# Substitutions in a minibinder against a Hyphomicrobiales attachment protein

The target was the protein required for attachment to host cells, from Hyphomicrobiales.

Target sequence: MSSHGIPWKGWVVVCDGSKALMLRNEGDDELINLQVVEVDEEKHAATHEMGTDRPGRVQESAVTGRSAVEQTDWHERAEIEFLGRVAEKLDAMIDSHDIKHLVLVAPPRALGRIREQLTDKVKNVIDTEIDKDLTNLPVDQIEKHVTA

Starting binder sequence: PDVFEATFEEYLAALAEPDEGLSEEERERRRERAFRMLESRLKNAYILQYGGDLDGYPAVLARYGVPQ

Here is the predicted structure of the unmutated complex.
């Protein structure tokens, strides 16, 4: 069958370590029309909220300076946990949206991390994986990348 | 340039494309397709900017004279 088109009601999921876009093709495999159904975004790292507006938090920041290696590990774990939540949501969406075809788009590191957490149910509907970071592009540019 | 403004400009450009040799039916289909593309792209841009809460989306449509 066609190897390059996304069918009508086929899904495109675009993610990286902190953001995921859940898109559905409302067009056909000749005229793609992706609609955003859901946006998930990790907001835990808002550092200006943590330290600048509240007295007494500066001392905590000075103490954590000694654990910079642990903070690097914390960022990596946060990304893995976010992608795990994306994987869980995809599993639930298979049933709620009757998903039969899915294109997964993520940069190589995020792609490897989410693969380790996907259920067999989700893996069975993934037609294509694209190793690009498209999370910050307008939808019409995402369409161009996934139909090339 | 504001993404909504850019989207609306693309719609106007689509309407301005030459249509000599097209039937009236083909012209209407082209206008309908351009309008559906405008609606789709405005909605996507809104959701991406504001996170999917569509309470303010009618104001965007009104700004560009787009009926609901």
């Amino acid at each position: 069958m066609s190897s390059h088109g996304i069918p009508w009601k086929g899904w495109v999921v675009v993610c990286d370590g902190s953001k995921a876009l859940m898109l559905r093709n409302e067009g056909d495999d000749e005229l793609i029309n992706l609609q955003v159904v859901e946006v998930d975004e990790e907001k835990h790292a808002a550092t200006h909220e943590m330290g600048t507006d509240r007295p007494g938090r500066v001392q905590e920041s000075a103490v954590t300076g000694r654990s910079a290696v642990e903070q690097t590990d914390w960022h990596e774990r946060a990304e893995i946990e976010f992608l795990g939540r994306v994987a869980e949501k995809l599993d639930a969406m298979i049933d709620s949206h009757d998903i039969k075809h899915l294109v997964l788009v993520a940069p190589p590191r995020a792609l490897g991390r989410i693969r380790e957490q996907l259920t067999d149910k989700v893996k069975n509907v993934i037609d294509t994986e694209i190793d690009k970071d498209l999370t910050n592009l307008p939808v019409d540019q995402i369409e161009k990348h996934v139909t090339a | 340039p504001d993404v909504f403004e850019a989207t609306f400009e693309e719609y106007l450009a689509a309407l301005a494309e030459p249509d000599e040799g097209l039937s009236e039916e083909e012209r209407e289909r082209r206008r309908e397709r351009a309008f559906r593309m405008l609606e789709s792209r405005l909605k996507n841009a809104y959701i991406l900017q504001y996170g999917g809460d569509l309470d303010g989306y009618p104001a965007v449509l009104a700004r560009y004279g787009v009926p609901q």

All structures and effects described here were computed, by comparing predicted interfaces, and none was measured.

## N44D

Substituting aspartate for binder N44 was expected to reduce affinity relative to the starting design, which remained the baseline. From helix 2, N44 had hydrogen-bonded to target Q35 and to the backbone of target L34 and V36, while resting against target Q35, V36 and V139. The variant could not be placed reliably on the target. Aspartate has nearly the shape of asparagine, but it is negatively charged and lacks the amide's hydrogen bond donor, so it probably could not satisfy the same backbone groups.

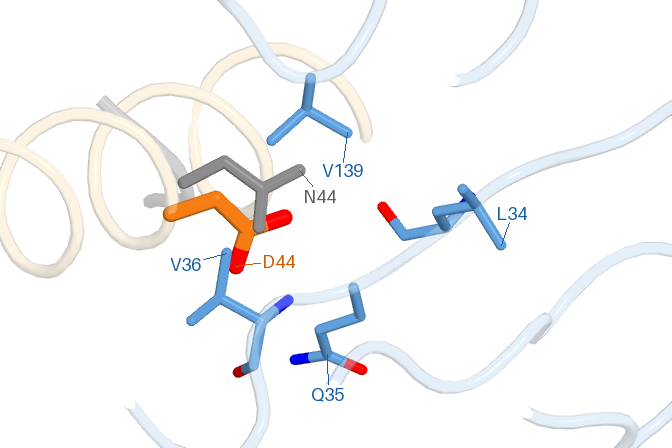
N44D beside target L34, Q35, V36 and V139, with the old side chain in gray, the new one in orange and target residues in blue. Here and below, any dashes link polar atoms that lie close in one sampled model; only those that persist from model to model count as bonds in the text.

## N44L

The N44L variant was a poorer predicted binder than the baseline and was set aside. Its binding mode was uncertain, so no contacts could be assigned to the leucine. Although similar to asparagine in size, a leucine side chain forms no hydrogen bonds, and any gain against the target's valines apparently failed to make up for that.

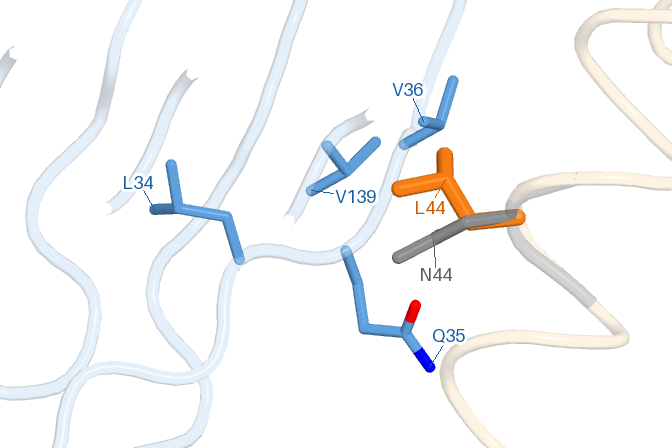
N44L laid onto the earlier design's pose, with target L34, Q35, V36 and V139.

## N44I

Isoleucine at binder position 44 was predicted to be damaging, and N44 stayed. Again the modelled complex was unreliable. Isoleucine is nonpolar and branches close to the backbone, which likely makes it a poor match for the polar groups along this target strand.

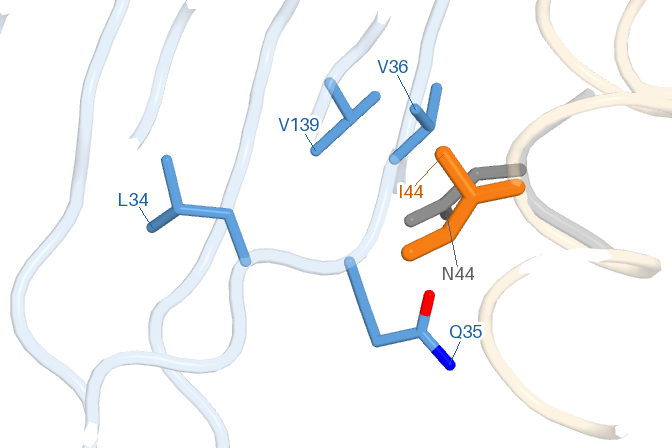
N44I superimposed on the earlier design's pose, near target L34, Q35, V36 and V139.

## G52N

G52N was expected to enhance affinity greatly, and the variant became the baseline. Glycine, in the binder loop after helix 2, had made no lasting contact with the target. Asparagine lay against target E38 and V39 and formed a hydrogen bond to the V39 backbone, while binder I47 also gained contact with V39. The substitution seems to have added a second anchor farther along the stretch of target held by binder N44.

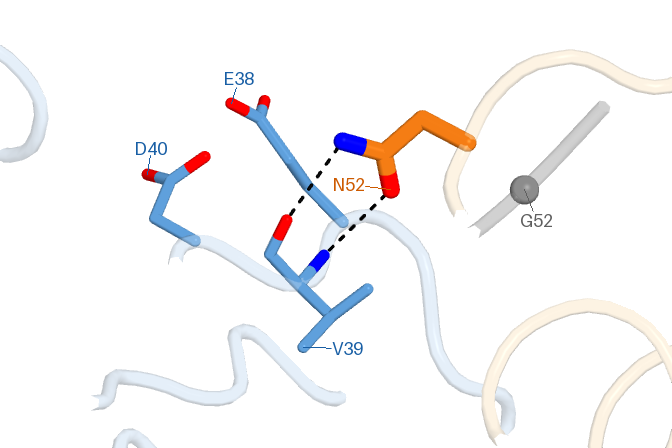
G52N with target E38, V39 and D40.

## N44Y

With N44Y, the design was expected to be a far weaker binder than the new baseline, so the substitution was dropped. No dependable arrangement of the complex took the place of the asparagine's network with target L34, Q35 and V36. Tyrosine can form hydrogen bonds, but its hydroxyl sits beyond a bulky ring that probably did not fit between the binder helix and the target strand.

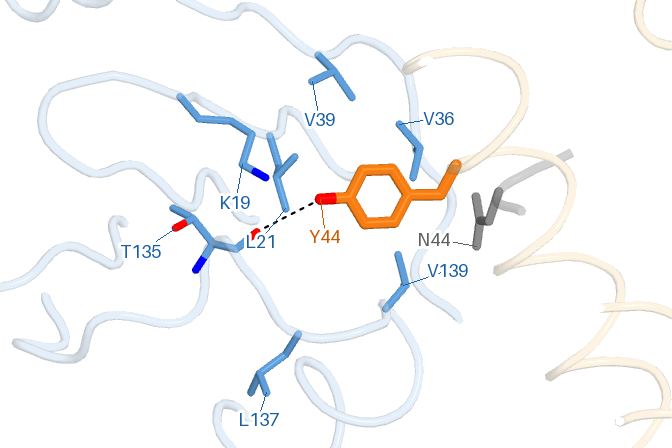
N44Y among target residues including L21, V36, V39 and V139.

## G51L

The loop substitution G51L was predicted to be severely damaging and was not kept. Binder G51 had no persistent target contact, yet replacing it left the whole binding mode in doubt, so lost contacts at this position do not explain the result. Glycine may have allowed a backbone turn that positioned binder N52, or there may have been no room for leucine.

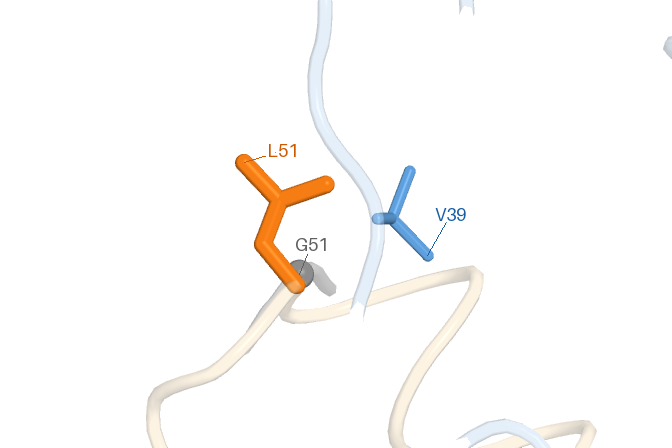
G51L near target V39.

## S40T

The S40T variant was a better predicted binder and took over as the baseline. On helix 2, serine had hydrogen-bonded to target N33 and Q35. Threonine retained only the bond to N33, but fitted against both residues. Elsewhere, binder N44 lost contact with target V139, and binder I47 with target V39. The closer packing offered by threonine's extra methyl group plausibly outweighed these losses.

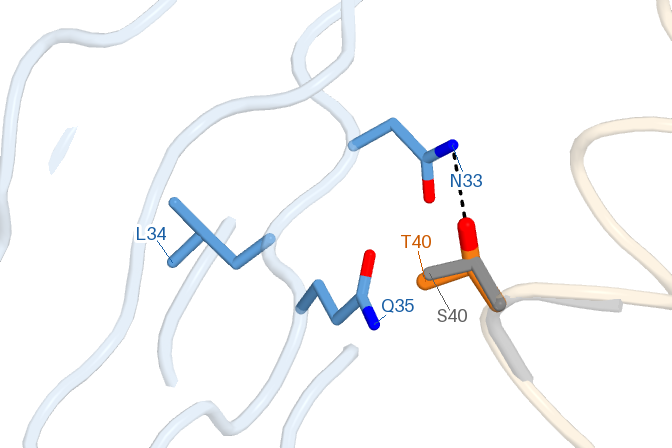
S40T alongside target N33, L34 and Q35.

## L61A

In binder helix 3, L61A was predicted to be advantageous, and it joined G52N and S40T in the baseline. Neither leucine nor alanine touched the target consistently, so the contacts offer no explanation. An indirect effect on how the binder's helices settled together is possible.

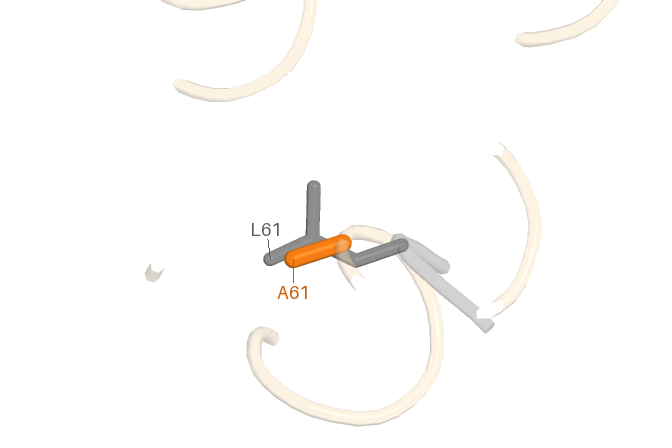
L61A, with no target residue near enough to be drawn.

## N52L

N52L was expected to reduce affinity, leaving the baseline as it was. Leucine still leaned on target E38, but the hydrogen bond to the target V39 backbone disappeared. A new salt bridge between binder R41 and target E143 was evidently not enough to compensate. Mere contact with E38 thus seemed insufficient to reproduce the effect of asparagine.

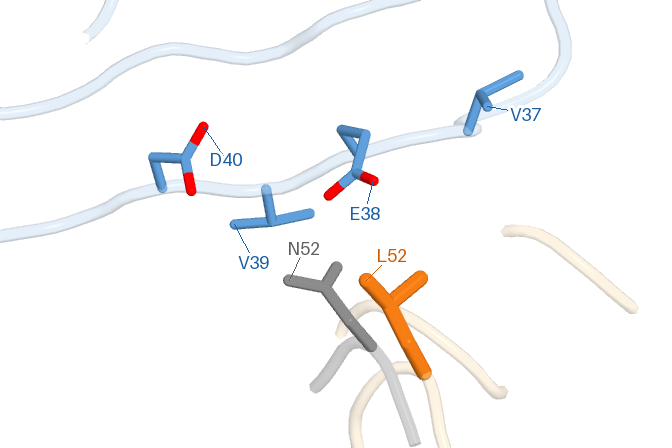
N52L with target V37, E38, V39 and D40.

## N44Q

Lengthening binder N44 to glutamine gave a much poorer predicted binder, which was discarded. In place of the hydrogen bonds to target L34, Q35 and V36, the prediction offered no trustworthy interface. Glutamine carries the same amide one methylene farther out, which suggests that this site depended on the exact reach of the group as well as its chemistry.

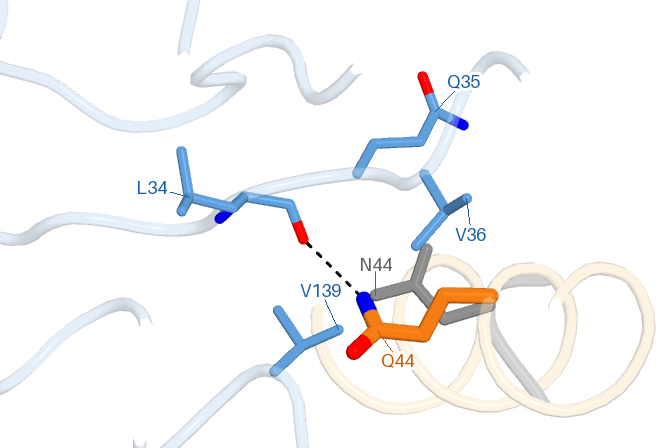
N44Q beside target L34, Q35, V36 and V139.

## N52Y

Tyrosine at binder position 52 was expected to reduce affinity sharply, and N52 was retained. The variant preserved the contact with target E38 and the hydrogen bond to the V39 backbone, added packing against V39, and paired binder R41 with target E143 in a salt bridge. These contacts do not account for the decline. The large ring may have strained the loop, and a longer list of contacts need not mean a better interface.

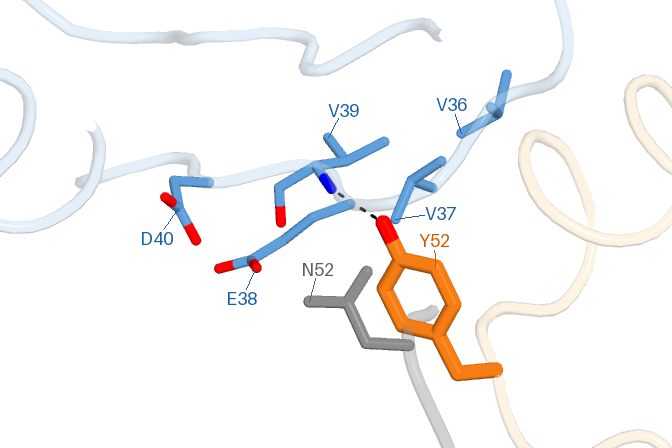
N52Y along target V36 through D40.

## N52Q

The N52Q variant was expected to be a weaker binder and was not carried forward. Glutamine touched target E38 and V39 and kept the hydrogen bond to the V39 backbone, while binder R36 gained a backbone hydrogen bond with target N33. No lost contact explains the outcome, although a longer, more flexible side chain may cost more to hold in place.

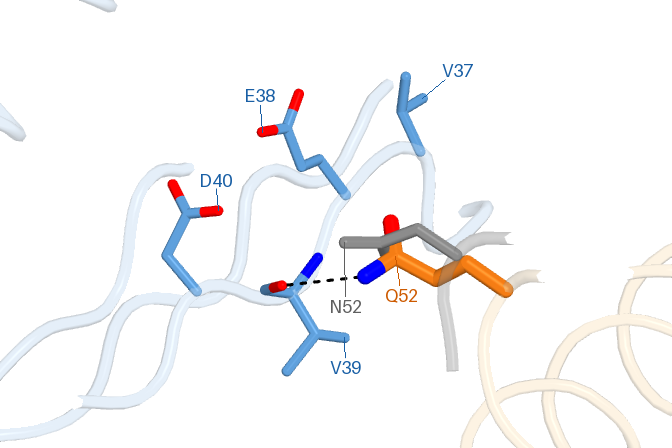
N52Q next to target V37, E38, V39 and D40.

## E24P

E24P was predicted to be tolerated, with too little change to replace the baseline. Neither residue at this binder position engaged the target steadily. Proline usually disrupts a helix, but position 24 lay at the beginning of helix 2, where its missing backbone NH probably mattered little.

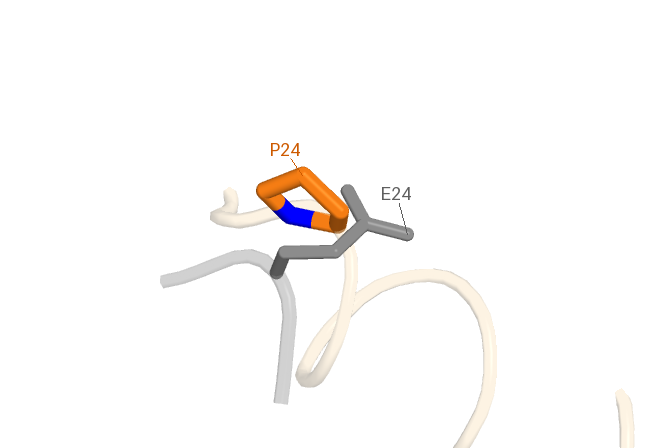
E24P, with no target residue within drawing distance.

## N52G

Returning binder N52 to glycine was predicted to be damaging, so asparagine stayed. The contact with target E38 and the hydrogen bond to the target V39 backbone both vanished. This reversal supported the view that the loop anchor still contributed once S40T and L61A were present.

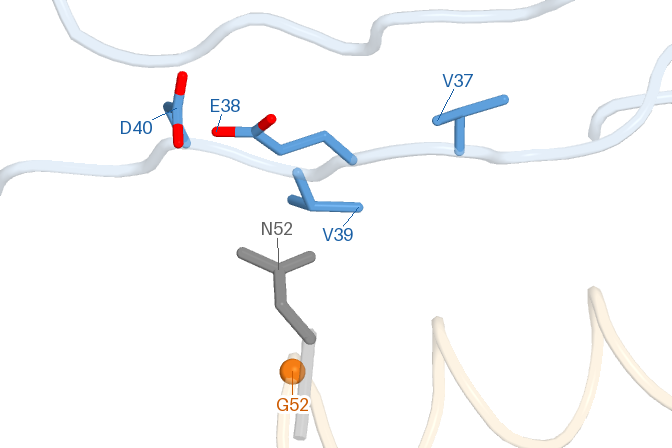
N52G facing target V37, E38, V39 and D40.

## R29N

Predicted affinity was about the same with R29N, and the baseline was unchanged. Neither arginine nor asparagine at this site on binder helix 2 held a stable contact with the target. The positive charge therefore appeared dispensable, even with acidic target E30 in the vicinity.

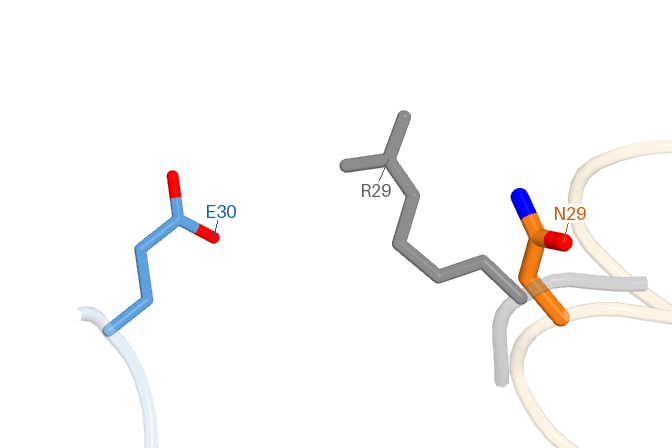
R29N and target E30.

## A6E

The A6E variant was neither a better nor a poorer predicted binder, and it was not adopted. Position 6, in binder helix 1, made no regular target contact before or after, which presumably left the added negative charge with little to affect.

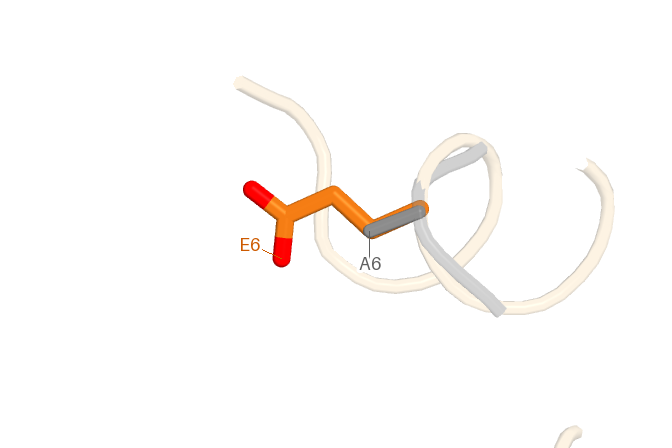
A6E, with no target residue close enough to show.

## R33E

The charge reversal R33E was expected to leave affinity roughly unchanged, and the baseline kept arginine. On binder helix 2, R33 had formed salt bridges with target D28 and E30 and rested against E30 and L31. Glutamate retained only the contact with L31. Salt bridges on an exposed loop often contribute little because water competes for the charges, which may be why their loss was tolerated here.

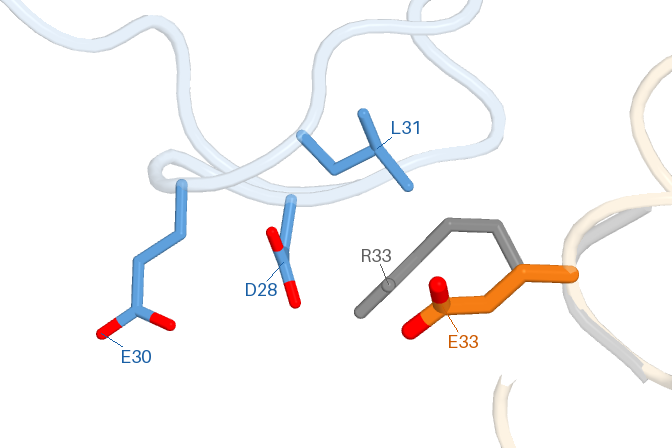
R33E with target D28, E30 and L31.

## T40Y

T40Y was predicted to be highly damaging, and threonine remained. Tyrosine contacted target E26 as well as N33 and Q35, and binder N44 regained its contact with target V139, but the hydrogen bond to target N33 was lost. Serine and threonine had both made that bond, so the site likely favored a small hydroxyl-bearing residue over a broad ring.

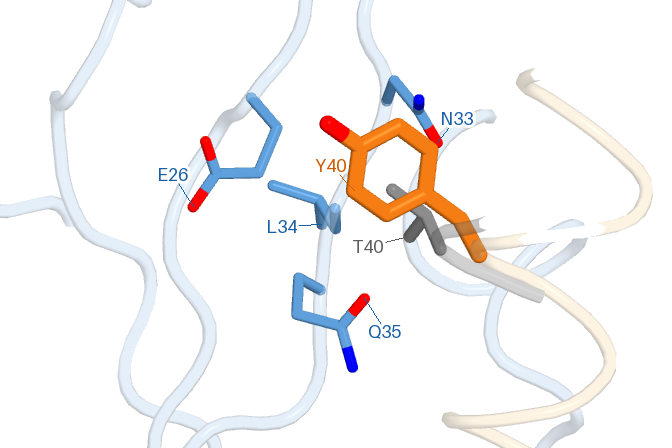
T40Y near target E26, N33, L34 and Q35.

## P67A

P67A made no appreciable difference to predicted affinity and was left out. The position lay in the binder's C-terminal loop, where neither proline nor alanine had a sustained target contact, consistent with a tail that played little part in the interface.

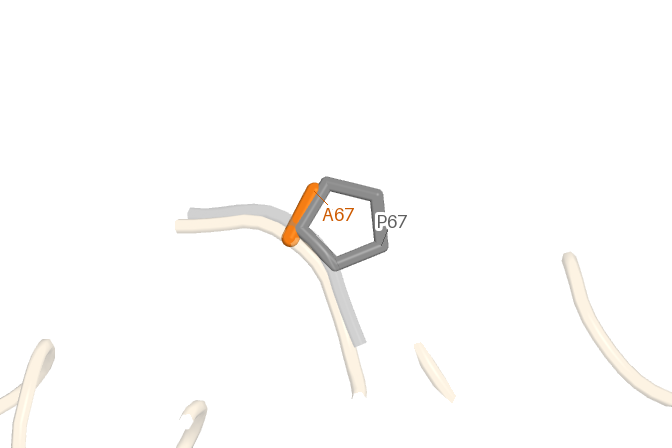
P67A, with no target residue in range to be drawn.

## The final design and what the target favors

The best design was G52N/S40T/L61A, which was expected to be a far stronger binder than the start and had a confidently predicted interface.

Final binder sequence: PDVFEATFEEYLAALAEPDEGLSEEERERRRERAFRMLETRLKNAYILQYGNDLDGYPAVAARYGVPQ

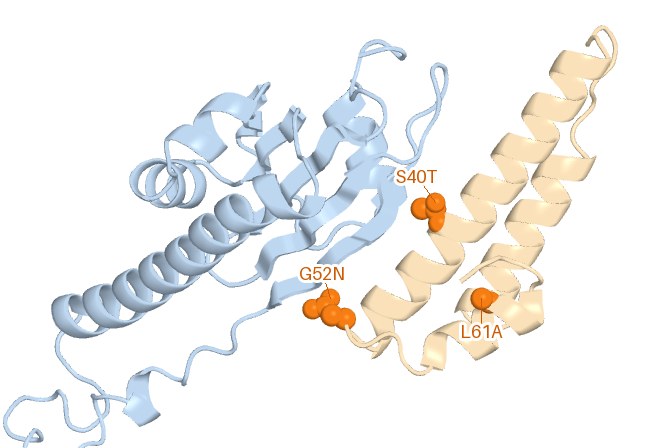
The whole final complex, with the target in pale blue, the binder in pale orange and the side chains of G52N/S40T/L61A as orange spheres.

The predictions favored a binder that met target residues N33 to V39 with short polar side chains capable of hydrogen bonding. Binder N44 was central, bonding to target Q35 and the backbone of L34 and V36, and its acidic, aliphatic, aromatic and longer amide replacements all fared worse. Asparagine was also the best residue tried at binder position 52, where it reached the target V39 backbone. At binder position 40, threonine did best, combining a hydrogen bond to target N33 with close packing.

Around these anchors, binder I47 and L48 covered target V36, binder M37 lay against target L31 and N33, and binder K43 touched target Q35, although none was tested by substitution. The salt bridges of binder R33 appeared optional. Among binder positions without steady contacts, 6, 24, 29 and 67 tolerated the substitutions tried, while the predictions preferred glycine to leucine at 51 and alanine to leucine at 61. Above all, they argued against replacing N44, putting leucine at 51, or placing a ring as large as tyrosine's at 40 or 52.